Side-chain replacements in a minibinder against a bacterial cupin domain

Target, a bacterial cupin domain: MDDKKKMSFVGTVDDFRQRKGWFFGAFMDEPLLESDLVEVAWQRLPDVTPNPEQAHYHRQTVEINILLRGWLKLSIDGVEHTLRAGQFYVIWPESVVSDISTGPDAELIVVRAPSIPSDKISVNPPRHSEE

Starting binder, 78 residues: QRIRDMTDDQVRDLVREILGPDGRHMGVSKSVVAFVRAKAAGDEAEAQRIMDEEDNDDFILMAALLNNPLFKEAVRRG

The target site combines a nonpolar patch (Trp22, Phe27 and Pro117) with charged and polar neighbours, including Lys20, Glu53, His58 and Arg112. Nearby, a loop carrying Ser118 leads into a strand running from Lys120 to Ser122. The binder lays helix 4 across the patch, while helix 1 and the loop after it meet target Ser118 and Lys120.

All structures and binding effects described here come from computation, not experiment. Each design makes one replacement in the working design, the highest-ranked sequence up to that point.

1. Phe59→Tyr adds a hydroxyl to a ring in binder helix 4 that rests against target Arg19, Lys20 and Trp22. The design ranks about the same, and Phe59 stays. Tyrosine meets the same residues, suggesting that the ring does the work and the hydroxyl adds little. Elsewhere, binder Gly27 loses its backbone hydrogen bond with target Lys120.

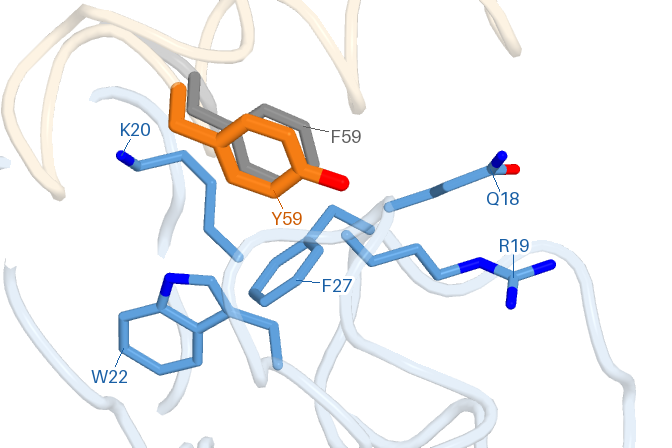
Phe59→Tyr, with the old side chain in gray, the new one in orange, and target residues including Arg19, Lys20 and Trp22 in blue. Each close-up shows one of several predicted models, with close polar atoms joined by dashes; only those that persist from model to model count as bonds in the text.

2. Ile60→Met puts a flexible, unbranched chain in helix 4, where isoleucine sits against target Trp22, Phe27 and Pro117. The result is a poorer predicted binder, so Ile60 is retained. The methionine cannot be placed with confidence, leaving no reliable contacts to explain the drop.

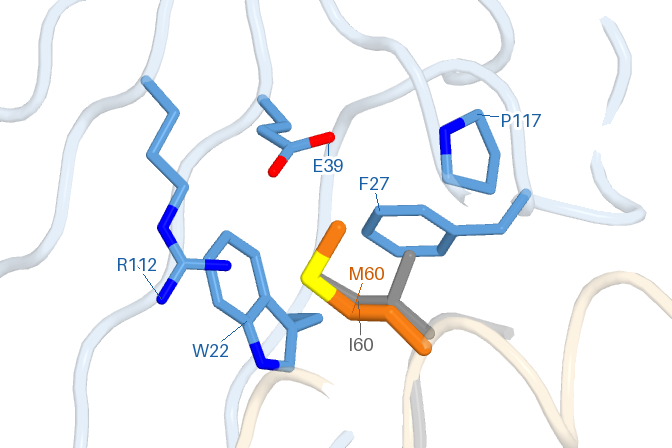
Ile60→Met with target Trp22, Phe27 and Pro117.

3. Glu54→Ala removes a negative charge from the binder loop before helix 4, at a residue whose backbone hydrogen-bonds to target Lys20. This design ranks higher and becomes the working design. Alanine keeps that bond, so the contacts do not account for the gain. One possibility is that it eases repulsion within a very acidic stretch of the binder.

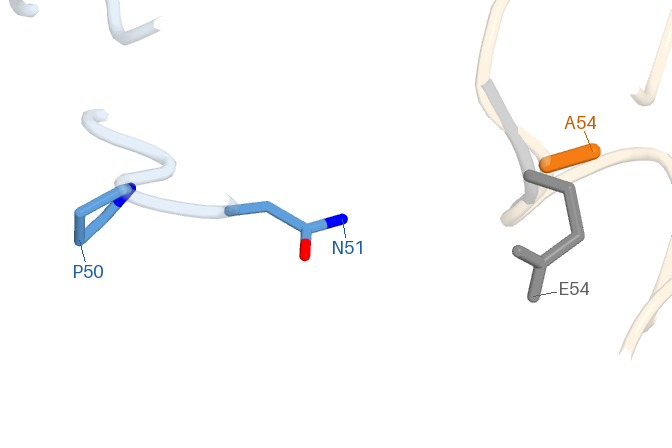
Glu54→Ala with target Pro50 and Asn51.

4. His25→Asp brings an acid into the loop after helix 1, where histidine only grazes target Ile121. The modelled interaction is essentially unchanged, and His25 remains. Aspartate brushes target Arg59 and Ile121 but forms no salt bridge, probably lying too far out to benefit from the arginine's charge.

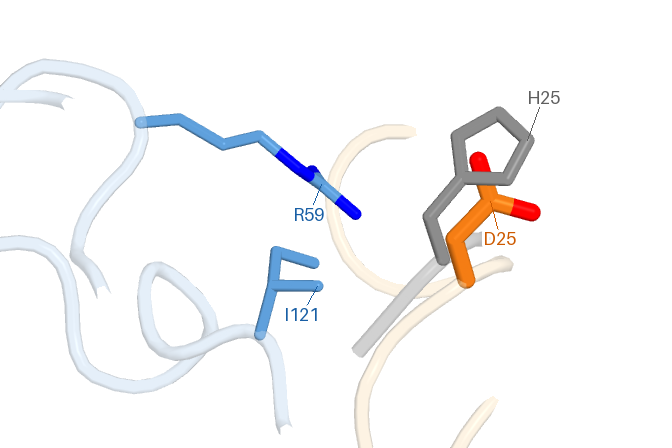
His25→Asp with target Arg59 and Ile121.

5. Asp57→Ala trims a helix 4 residue that forms a salt bridge with target Arg112, hydrogen-bonds to His58 and lies against Lys120, close to the like charge of target Glu53. The replacement is predicted to destabilize the complex and is dropped. Alanine keeps only the Lys120 contact, and binder Asp55 also stops resting on target Glu53. The carboxylate's polar partnerships apparently outweigh any repulsion from the nearby acid.

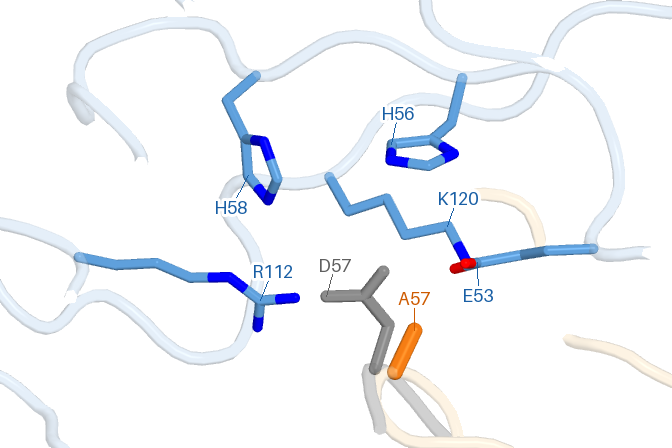
Asp57→Ala with target Glu53, His58, Arg112 and Lys120.

6. His25→Tyr places a larger aromatic ring at the binder loop position that skims target Ile121. The ranking hardly moves, and the working design keeps histidine. Tyrosine touches Ile121 just as lightly. Taken with the aspartate result, this suggests a peripheral position that tolerates quite different chemistry.

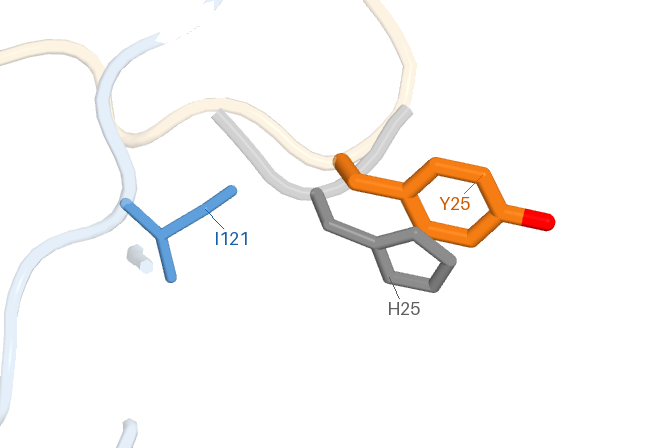
His25→Tyr beside target Ile121.

7. Asp55→Glu lengthens an acidic side chain in the loop before helix 4, where aspartate lies against the similarly charged target Glu53. Predicted binding stays about level, so Asp55 is kept. Glutamate reaches target Lys120 to form a salt bridge but remains near target Glu53. The new attraction may be offset by the cost of ordering a longer chain, and salt bridges exposed to water often contribute little.

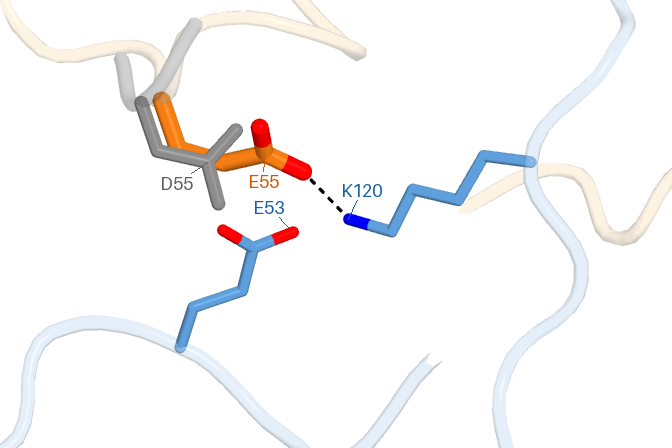
Asp55→Glu with target Glu53 and Lys120.

8. Gly27→Thr adds a side chain in the loop after helix 1, where the working design's glycine makes only glancing contact with target Lys120. The modelled interaction gets stronger, and Thr27 is carried forward. Threonine pairs backbone to backbone with target Lys120, rests against Ser122 and hydrogen-bonds to the Ser122 backbone. A small hydroxyl-bearing residue, less flexible than glycine, plausibly holds the loop in register along the target strand.

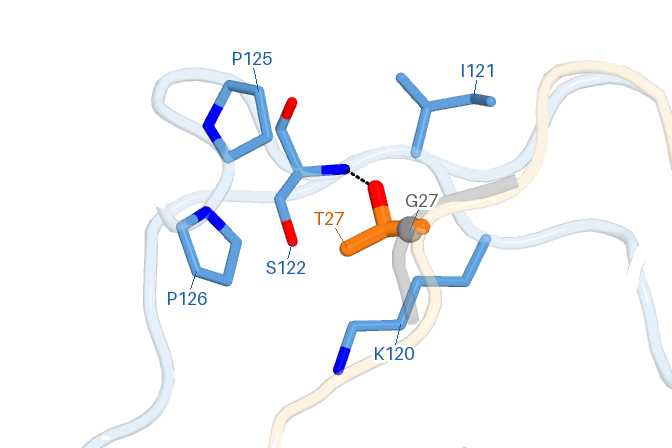
Gly27→Thr alongside target Lys120, Ile121 and Ser122.

9. Leu61→Ala shrinks a helix 4 side chain that scarcely reaches target Pro117. The design ranks better, and Ala61 joins the working design. Alanine's own contact with Pro117 is equally faint, but binder Asp22 now hydrogen-bonds to target Gln60 and lies against Ile116, while the backbone of binder Gly23 bonds to target Ser118. Removing bulk may let the loop after helix 1 settle closer to the target, an example of how a replacement could act through its neighbours.

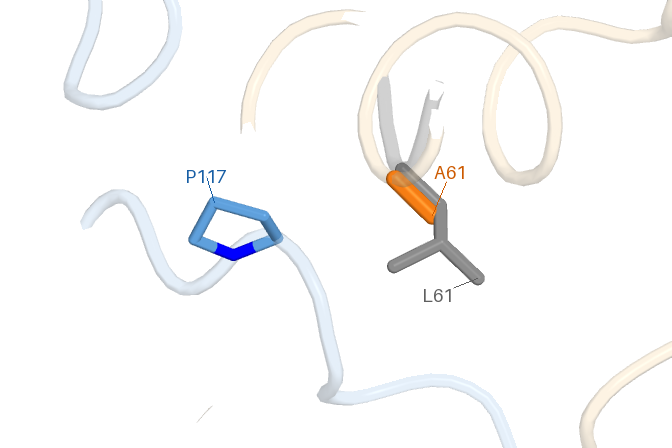
Leu61→Ala near target Pro117.

10. Glu53→Ile exchanges an acid for a branched hydrocarbon at the end of binder helix 3, where the glutamate just brushes target Lys20. The design ranks neither clearly higher nor lower, and the binder keeps Glu53. Isoleucine stays at the margin of Lys20, so this side chain seems to contribute little to the interface.

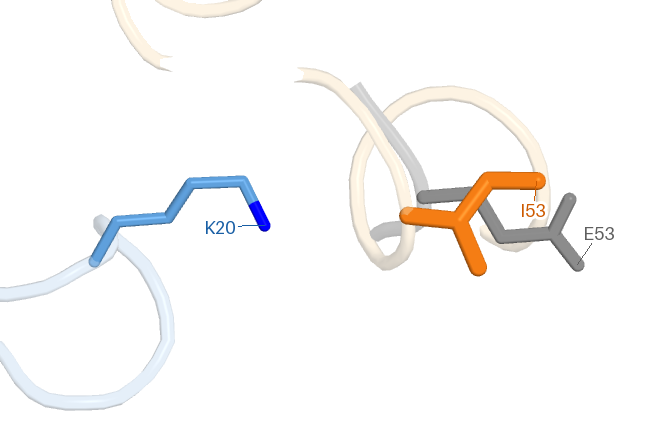
Binder Glu53→Ile near target Lys20.

11. Leu19→Phe introduces an aromatic ring in helix 1, where leucine leans on target Ser118. This replacement is predicted to stabilize the complex and is adopted. Phenylalanine still meets Ser118. Binder Ala64 gains contact with target Phe27, while binder Gly23 loses its backbone bond to target Ser118. The larger ring may fill the space more fully and adjust how helix 4 sits, although these mixed changes leave the cause uncertain.

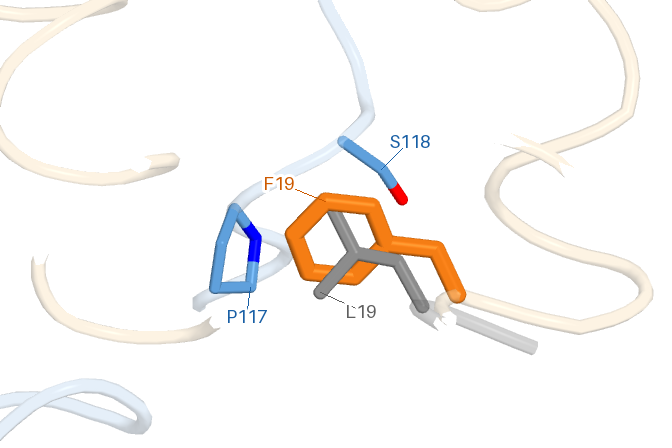
Leu19→Phe with target Pro117 and Ser118.

12. Thr27→Ser removes a methyl group from the binder loop residue that now lies along target Ile121 and Ser122 and hydrogen-bonds to the backbones of Lys120 and Ser122. The two designs are comparable predicted binders, and Thr27 stays. Serine preserves all these contacts, which suggests that the small size and the hydroxyl matter more than the methyl.

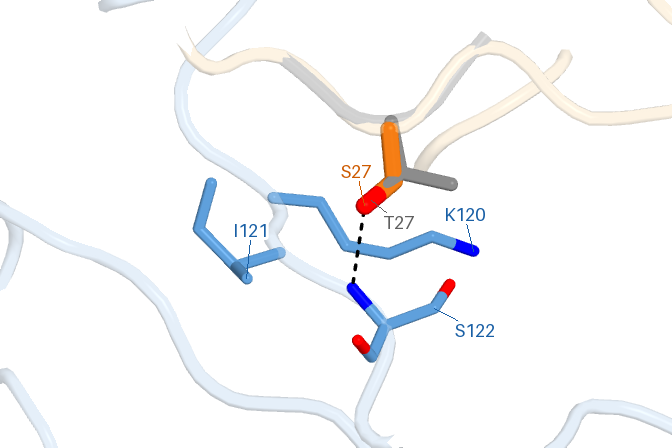
Thr27→Ser alongside target Lys120, Ile121 and Ser122.

13. Met26→Val puts a short, branched side chain in the same loop, where methionine rests on target Ser118. The design ranks far lower, and Met26 is retained. Valine still touches Ser118, but its neighbours suffer: binder Asp22 loses its contact with target Ile116 and its backbone bond to Ser118, and binder His25 no longer lies against target Arg59. Methionine's long, unbranched chain probably supports a loop shape that valine cannot maintain.

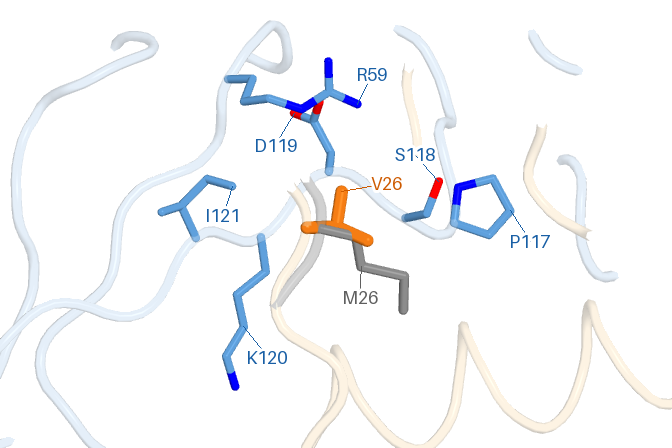
Met26→Val with target Arg59 and the stretch from Pro117 to Ile121.

14. Ile60→His sets a polar ring at the helix 4 position that contacts target Trp22, Phe27 and Pro117. The modelled interaction is about as strong as before, so isoleucine stays. Histidine meets the same residues and adds a hydrogen bond to Trp22, while binder Lys30 picks up a contact with target Glu130. The added bond may roughly repay the cost of burying polar atoms. Since methionine ranks worse here, a well-defined fit may count for more than hydrophobicity alone.

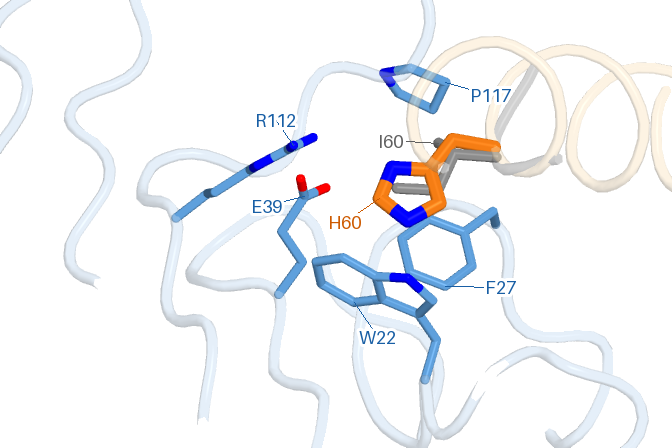
Ile60→His with target Trp22, Phe27 and Pro117.

15. Asp22→Asn neutralizes a binder loop residue that hydrogen-bonds to target Gln60, rests on Ile116 and bonds through its backbone to Ser118. There is no appreciable change in rank, and Asp22 remains. Asparagine reproduces these contacts, so shape and hydrogen bonding appear more important here than charge.

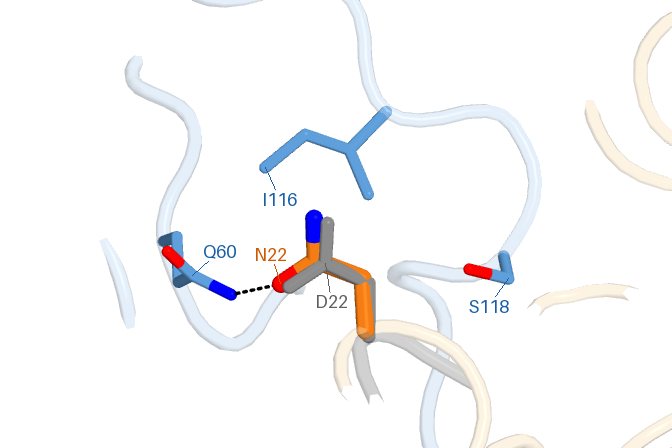
Asp22→Asn with target Gln60, Ile116 and Ser118.

16. Thr27→Asn substitutes a longer amide side chain for the loop threonine that hydrogen-bonds to the backbones of target Lys120 and Ser122 and lies along Ile121 and Ser122. This is a much poorer predicted binder, and Thr27 is kept. Asparagine retains the packing and the Lys120 backbone pairing, but bonds to the side chain of Ser122 instead of its backbone. Threonine and serine both reach that backbone, whereas glycine and asparagine do not, so a precisely placed hydroxyl is the likely advantage.

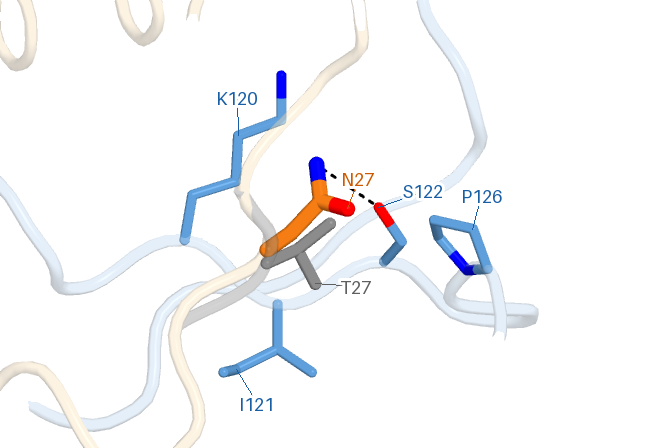
Thr27→Asn with target Lys120, Ile121, Ser122 and Pro126.

The best design overall carries Leu19→Phe, Gly27→Thr, Glu54→Ala and Leu61→Ala. It ranks far higher than the starting binder, and its interface is predicted with confidence.

Final binder: QRIRDMTDDQVRDLVREIFGPDGRHMTVSKSVVAFVRAKAAGDEAEAQRIMDEADNDDFIAMAALLNNPLFKEAVRRG

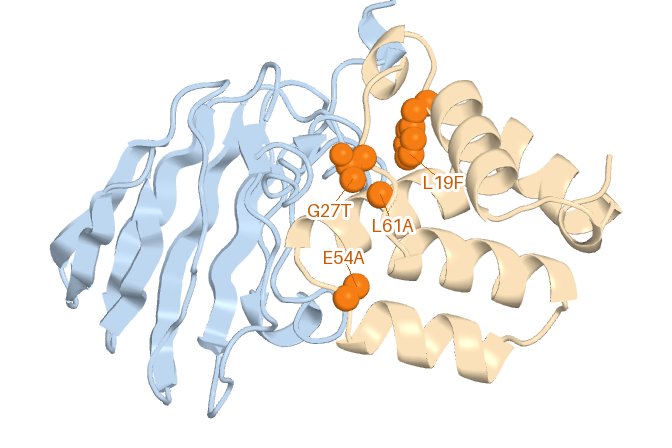
The final complex, with the target in pale blue, the binder in pale orange and the side chains that differ from the start as orange spheres.

Against this target, the predictions favor a binder that covers the nonpolar patch with a helix and follows the Lys120 to Ser122 strand with a loop. On the helix, they favor aspartate at binder position 57 to engage target His58, Arg112 and Lys120, and isoleucine or histidine at 60 to fit against target Trp22, Phe27 and Pro117. Phenylalanine and tyrosine serve about equally at 59, and alanine is preferred to leucine at 61. Binder Asn56, Ala63, Ala64 and Asn67 also line this face, though no alternatives are tested there.

In and around the binder's loop, the predictions favor phenylalanine over leucine at 19, the long methionine at 26, and threonine or serine at 27, with either aspartate or asparagine at 22. In the loop before helix 4, alanine is preferred to glutamate at 54, where the contact is through the backbone. Binder positions 25, 53 and 55 tolerate the replacements tried. The predictions argue against removing the carboxylate at 57 or using methionine at 60, and most strongly against valine at 26 or asparagine at 27.